The nanobody in these notes covers a compact patch on a small bacterial protein, the DUF1059 domain-containing protein from *Bradyrhizobium*. The patch combines one face of a helix, the exposed edge of a β-strand, and a short stretch holding a tryptophan and a threonine. Every structure here was modelled, and every change in binding was a computed prediction, not a laboratory measurement.

Target sequence: MPSFDVRFIKTVCDDTGHEHRACQAAFKVDAVSLSSAAQLAEADFCRQKGVRDWTIFADSMELRTPPALPSAWGG
Starting nanobody: QVQLQESGGGLVQPGGSLRLSCAASGDTSGISKVGWYRQSPGKQRELVATINRHGGKLHVYSVKGRFTISRENAKNAWYLQMNSLKPEDTGVYYCHADLDDDSESWGQGTQVTVSS

Here is the predicted structure of the unmutated complex.
């Protein structure tokens, strides 16, 4: 079953007013698709934060499959 | 019931930009999430980006920084801004809506071709 990396991100202002993206949580989930991985990660994030709506603690979610086996001899 | 109609597809050179639009009609009050999916030749339809009713956005890594999903406030329209297009972005792009009653709706698709 494919594994997916999922990150929950919040854009925050620091105490100088400068915006930056802060990772709120990261998960590895096993799922059959990107869509299923997103649903599972959302449920896990909500459980971890004790909320029913992930947008209370984040404003974006990023999904990626793990990279294919990297080339051993080059870039 | 909800009907979705995509527009904005076309032929573009590598490095170019397109903006896809998705217009919803019918009983749209129950839409919980709208997304864009794409189907490249010989591949399964895959998720590209979503935006939920609270404004939470999801993008897959392969389009991060290049594509941006957005919603027209006070309208039943959603957009996918596609910048820095690559030949591998070629495919049919579908608008998709999840509804509160666990039903879903799909658009008919719009072709995007990135080729020199």
């Amino acid at each position: 079953m494919p594994s997916f990396d999922v990150r929950f991100i919040k854009t925050v202002c620091d105490d100088t007013g400068h915006e930056h993206r802060a990772c709120q949580a990261a998960f590895k989930v096993d799922a059959v698709s990107l869509s299923s991985a997103a649903q599972l990660a959302e449920a896990d994030f909500c459980r971890q934060k004790g909320v029913r709506d992930w947008t209370i603690f984040a404003d974006s979610m990023e999904l990626r499959t793990p990279p294919a086996l990297p080339s051993a001899w080059g870039g | 019931q909800v009907q979705l109609q995509e527009s904005g597809g076309g032929l573009v050179q590598p490095g170019g930009s397109l903006r896809l639009s998705c217009a919803a009609s019918g009983d749209t009050s129950g839409i919980s999430k709208v997304g864009w999916y794409r189907q490249s030749p010989g591949k399964q339809r895959e998720l590209v980006a979503t935006i939920n009713r609270h404004g939470g956005k999801l993008h897959v890594y392969s389009v991060k920084g290049r594509f941006t999903i957005s919603r027209e406030n006070a309208k039943n329209a959603w957009y996918l801004q596609m910048n820095s297009l690559k030949p591998e972005d070629t495919g049919v792009y579908y608008c998709h809506a999840d509804l509160d009653d666990d039903s879903e709706s799909w658009g008919q698709g719009t072709q995007v071709t990135v080729s020199s």

Residues were numbered sequentially along each chain, so antibody numbering schemes do not apply. On the target, L34, S35, A38, Q39 and E42 lay on the helix, D59 to R64 formed the strand, and W54 and T55 sat nearby. Most of the nanobody's contacts came from CDR2 and the framework just after it. There K57, H59 and Y61 paired with the target strand, backbone to backbone. L58 packed between them on the target's M61 and L63, H54 rested on the target's D53 and T55, and K64 formed a salt bridge with the target's E62. From the framework, L47 and V60 packed on the target's L34, and Y37 hydrogen-bonded to its S35.

The parent is always the best design so far. A variant replaced it only when its predicted binding improved.

## L58Q

Binding to the target was predicted to go downward with L58Q, so the parent stayed as it was. In the parent, L58 of CDR2 packed on the target's M61 and L63, a greasy contact in the middle of the strand pairing. The model could not place Q58 with confidence, so its new contacts are unknown. A likely reason is polarity: glutamine's amide is a poor match for two hydrophobic neighbors.

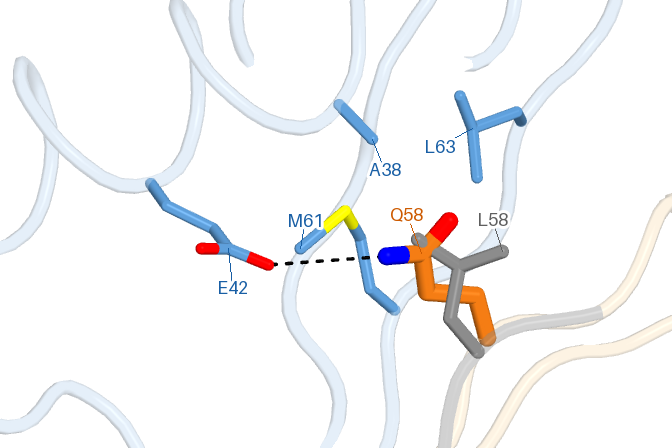
Close-up of L58Q, with the old side chain in gray, the new one in orange and target residues, including M61 and L63, in blue. Each close-up shows one of several predicted models, with close polar atoms joined by dashes; the text follows the consensus of the predictions, so the two can differ.

## G56M

The G56M variant had a lower predicted affinity for the target than the parent, and it was set aside. G56 sat in CDR2, where it only grazed the target's W54, T55 and D59. M56 had no reliable placement in the model. Methionine is far larger than glycine, so crowding at this close approach may have been the problem.

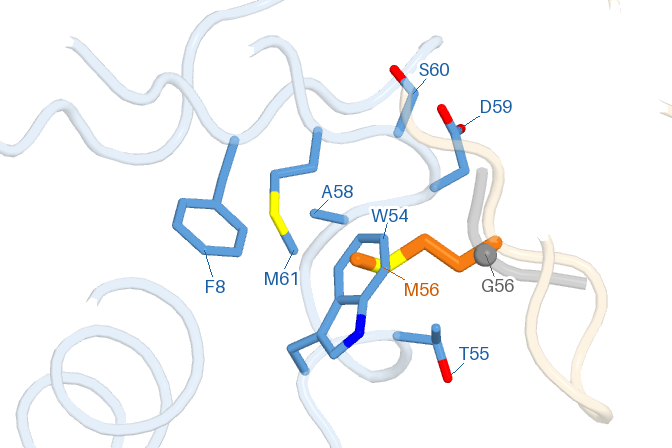
Close-up of G56M, laid onto the earlier design's pose, with the target's W54, T55 and D59 among the residues drawn.

## H59I

The H59I mutation was predicted to make the nanobody bind the target better, and the variant became the new parent. H59 paired through its backbone with the target's M61 and L63, and I59 kept that pairing intact. The listed contacts therefore do not account for the gain. It may be that an aliphatic side chain simply suited this spot better than a polar imidazole ring.

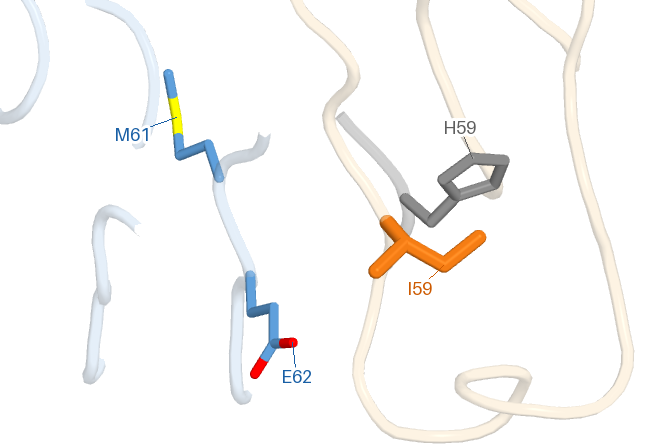
Close-up of H59I beside the target's M61 and E62.

## K33H

Carrying K33H, the complex with the target appeared far less stable than the parent in the predictions, and the mutation was dropped. K33, in CDR1, had no steady contact with the target, so no established interaction was given up. H33 could not be placed with confidence either. The contacts leave this large predicted loss unexplained.

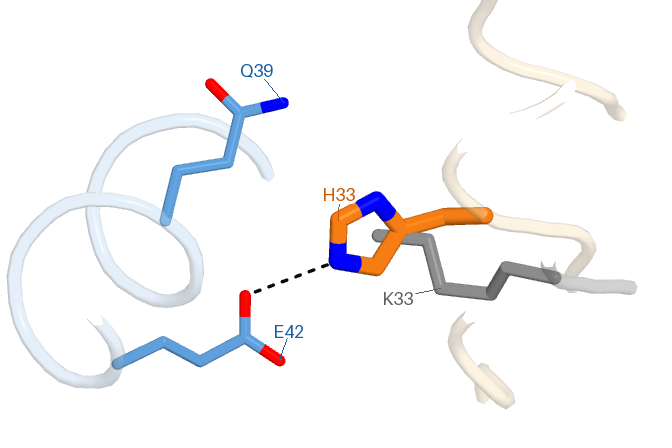
Close-up of K33H near the target's Q39 and E42.

## H54N with I59H

With H54N and I59H together, the nanobody was predicted to bind the target much less tightly, and the parent was kept. H54 had packed on the target's D53 and T55, while I59 had paired with the strand at M61 and L63. Neither replacement had a confident placement. I59H restored the original histidine, undoing a change that had been favored on its own, so it probably contributed. What H54N added cannot be separated from this pair.

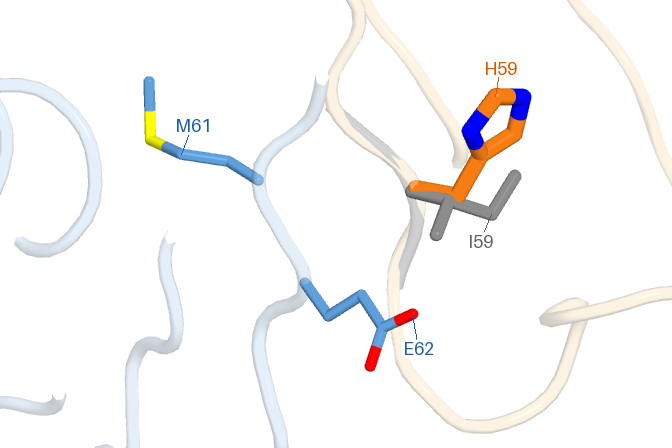
Close-up of the I59H mutation beside the target's M61 and E62.

## G55P

Predicted binding to the target went sharply downward with G55P, and the parent remained in place. The nanobody's G55 had only brushed the target's D59. P55 made similarly slight contact with D59 and with the target's T55, but the whole predicted pose shifted. Proline is much more rigid than glycine, so it may have forced the CDR2 loop into a shape that no longer suited the surface.

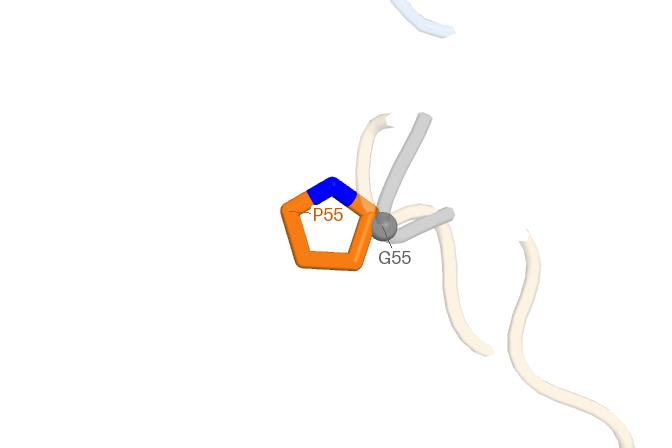
Close-up of G55P, with no target residue close enough to be drawn.

## N52L

The N52L variant had a much lower predicted affinity for the target than the parent, and it was not carried forward. N52, in CDR2, had touched the target's W54 and T55 lightly. L52 could not be positioned reliably. Leucine removed the side-chain amide and its ability to hydrogen-bond, which may have mattered on a patch that also holds the acidic E42.

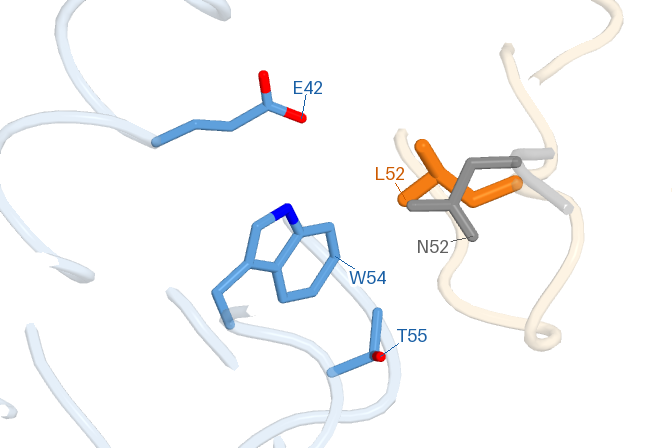
Close-up of N52L near the target's E42, W54 and T55.

## N52Q

The N52Q mutation was predicted to make the nanobody bind the target worse, so N52 was retained. This time the amide was kept but on a longer side chain. Q52 lightly touched the target's E42 and W54 and lost N52's slight contact with T55. Elsewhere, the nanobody's H54 gained a hydrogen bond to the target's D53, yet the overall prediction still fell. The extra length may have fitted the space poorly.

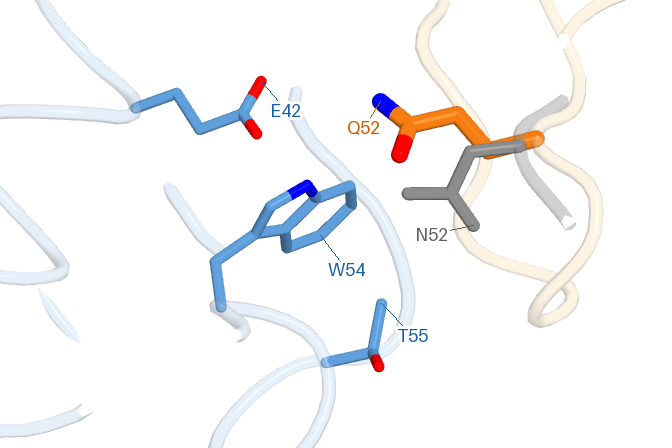
Close-up of N52Q near the target's E42, W54 and T55.

## I59Y

Carrying I59Y, the complex with the target appeared less stable than the parent in the model, and I59 was kept. Y59 preserved the backbone pairing with the target's M61 and L63, so the difference must lie outside that pairing. The side chain is the natural suspect: tyrosine is bulkier than isoleucine and carries a polar hydroxyl, and either feature may have suited the site less well.

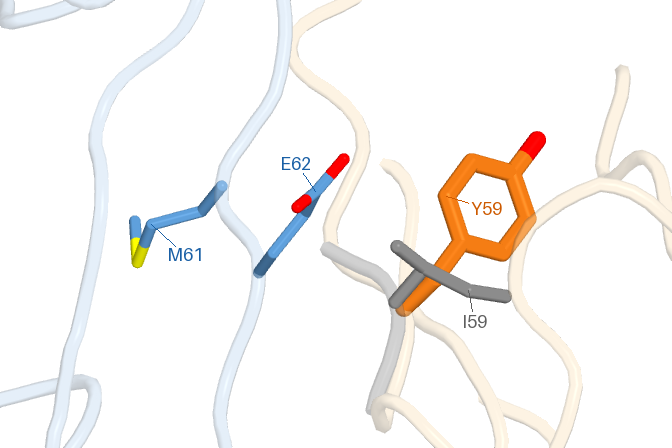
Close-up of I59Y beside the target's M61 and E62.

## K57L

With K57L, the nanobody was predicted to bind the target more tightly, and the variant became the new parent. K57 had paired through its backbone with the target's D59 and M61, but its side chain had no listed contact. L57 kept the pairing and also packed on the target's S60. A compact hydrophobic side chain probably used this space better than a long, charged one.

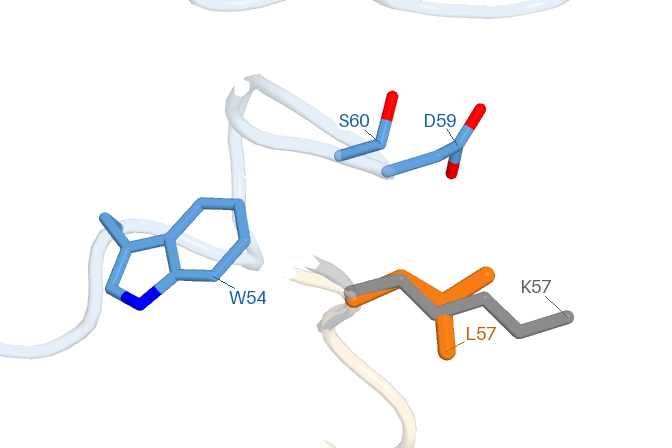
Close-up of K57L near the target's W54, D59 and S60.

## L57F with L58I

Binding to the target was predicted to go downward with L57F and L58I combined, and the parent was unchanged. F57 held on to everything listed for L57: the backbone pairing with D59 and M61 and the packing on S60. I58 still packed on the target's M61 but lost L63. That lost contact may explain part of the drop, though the pair does not show which mutation was responsible.

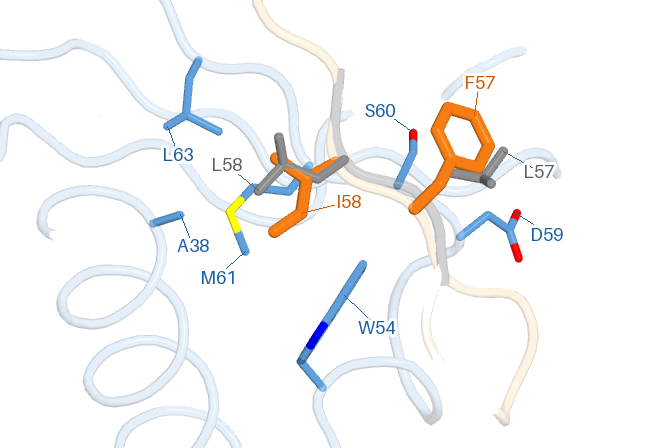
Close-up of L57F and L58I, with the target's S60, M61 and L63 among the residues drawn.

## L58P

The L58P variant had a far lower predicted affinity for the target than the parent, and L58 was kept. L58 had packed on the target's M61 and L63, and P58 had no trustworthy placement. The position lies between two residues that pair with the target strand through their backbones. Proline's rigid ring probably disturbed that extended stretch.

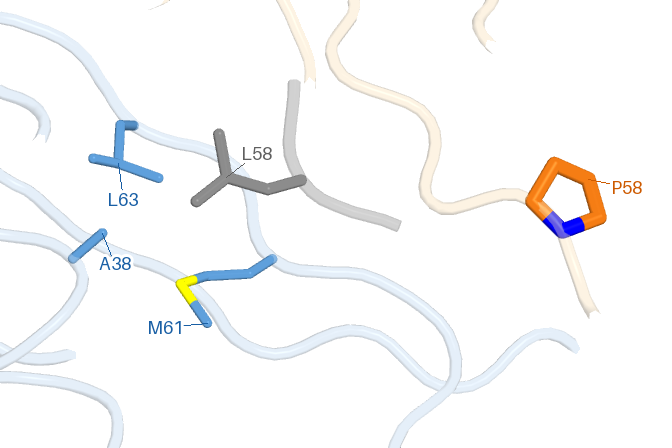
Close-up of L58P, laid onto the earlier design's pose, beside the target's A38, M61 and L63.

## L58R

The L58R mutation was predicted to make the nanobody bind the target much worse, and it was discarded. R58 did find partners, packing on the target's A38 and M61 and forming a salt bridge with E42. It lost L58's contact with L63, however, and the nanobody's H54 no longer packed on the target's D53. One plausible reading is that the salt bridge did not repay the cost of placing a charge among hydrophobic residues.

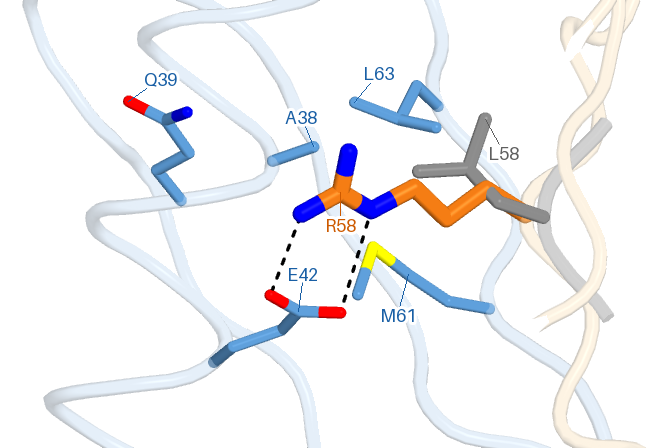
Close-up of L58R, with the target's A38, E42, M61 and L63 among the residues drawn.

## L57V

Carrying L57V, the complex with the target appeared less stable than the parent in the predictions, so L57 stayed. V57 kept the backbone pairing with the target's D59 and M61 but lost the packing on S60. The nanobody's H54 also lost its packing on the target's D53. Valine is shorter than leucine and probably could not reach S60 as well.

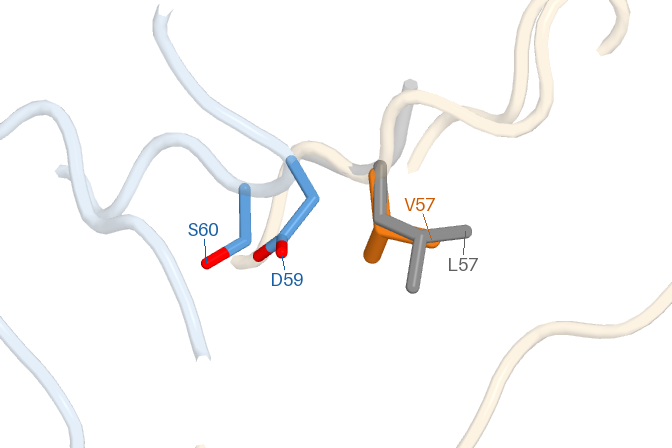
Close-up of L57V beside the target's D59 and S60.

## I59V

With I59V, the nanobody was predicted to bind the target less tightly, and the parent was retained. By this stage the parent's I59 packed on the target's E62 as well as pairing with M61 and L63. V59 kept the pairing but lost E62. Valine is one carbon smaller, which probably explains the missing contact.

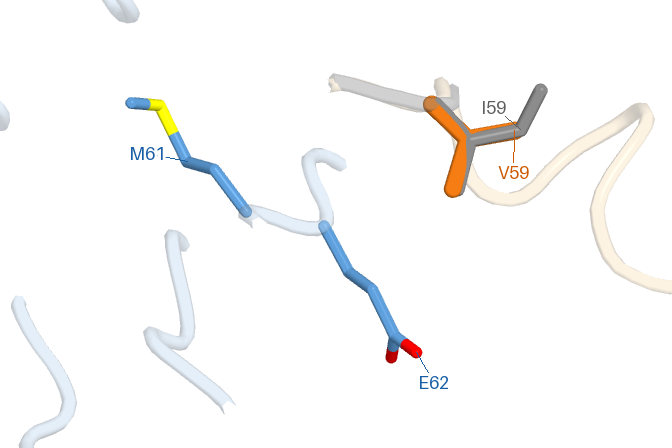
Close-up of I59V beside the target's M61 and E62.

## L58Y

Predicted binding to the target went steeply downward with L58Y, and L58 was kept once more. The leucine had packed on the target's M61 and L63, while Y58 could not be placed with confidence. Tyrosine's large ring may have been too bulky for the space leucine had filled, but without a dependable pose this remains a guess.

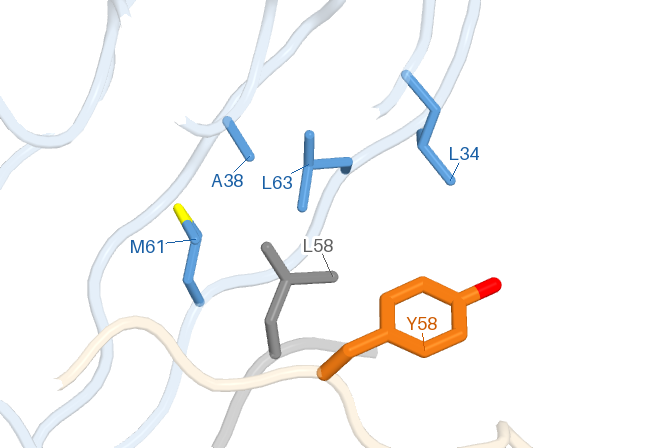
Close-up of L58Y, with the target's L34, A38, M61 and L63 drawn.

## K33H with L58I

The variant carrying K33H and L58I had a higher predicted affinity for the target than the parent, and both mutations were carried forward. H33 hydrogen-bonded to the target's E42 and packed against it, where K33 had made no steady contact. I58 packed on E42, W54 and M61, giving up L63. The nanobody's N52 gained a hydrogen bond to E42. In exchange, Y37 packed on the target's S35 instead of hydrogen-bonding to it, and K64 lost its salt bridge with E62. The new polar contacts with acidic E42 may have driven the gain, but the pair does not divide the credit. K33H alone had fared badly in an earlier parent, one that still had K57.

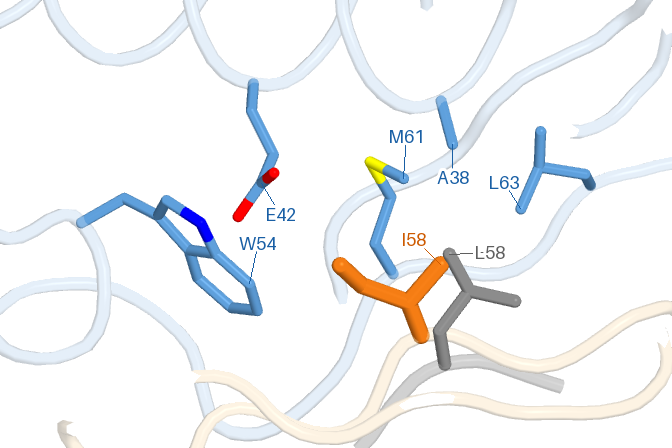
Close-up of the L58I mutation, with the target's E42, W54 and M61 among the residues drawn.

## N52T with H54N

The N52T and H54N mutations together were predicted to make the nanobody bind the target no differently, so the parent stayed. T52 packed on the target's W54 but lost N52's hydrogen bond to E42. N54 kept H54's packing on D53 and T55 and added a hydrogen bond to D53. Elsewhere, I59 lost its packing on E62. These gains and losses may have roughly cancelled.

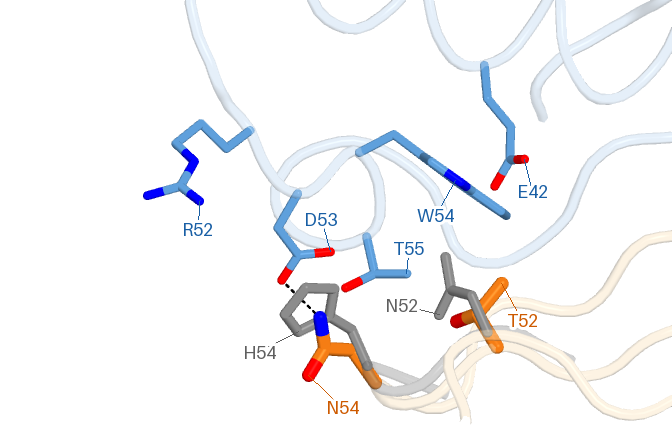
Close-up of N52T and H54N, with the target's E42, D53, W54 and T55 among the residues drawn.

## The final design

The best design overall was the parent carrying K33H, K57L, L58I and H59I. It was predicted to bind far better than the starting nanobody, with moderate confidence in the modelled interface.

Final nanobody: QVQLQESGGGLVQPGGSLRLSCAASGDTSGISHVGWYRQSPGKQRELVATINRHGGLIIVYSVKGRFTISRENAKNAWYLQMNSLKPEDTGVYYCHADLDDDSESWGQGTQVTVSS

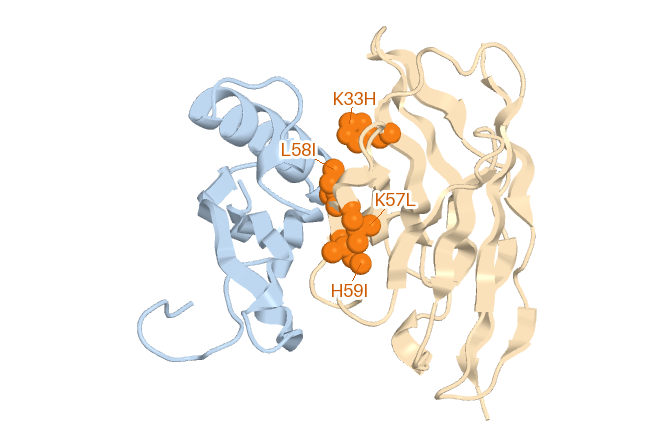
The whole final complex, with the target in pale blue, the nanobody in pale orange and the side chains that differ from the start shown as orange spheres.

## What this target wants from a binder

The predictions favored a CDR2 that lies along the target's strand, with residues 57 and 59 pairing backbone to backbone with D59, M61 and L63. Pairing alone was not enough, because several variants kept it and still scored worse in the predictions. Side chains mattered too. Position 57 favored leucine, which packed on S60 where valine did not. Position 59 favored isoleucine over histidine, tyrosine and valine.

Position 58 wanted a medium-sized aliphatic side chain facing M61. Glutamine, proline, arginine and tyrosine were all predicted to weaken binding there. Isoleucine did well only alongside K33H, so its own value remains open, as does that of H33. Together they turned the interface towards E42, which suggests that a hydrogen-bonding partner for this acid is worth seeking.

At position 52, asparagine was favored over leucine and glutamine, while threonine was tolerated only in company with H54N. Bulk at G56 and proline at G55 are best avoided. On the framework side, L47 and V60 packed on L34 and Y61 paired with L63 in both the starting and final models, but none of the three was varied, so their importance is inferred from contacts alone.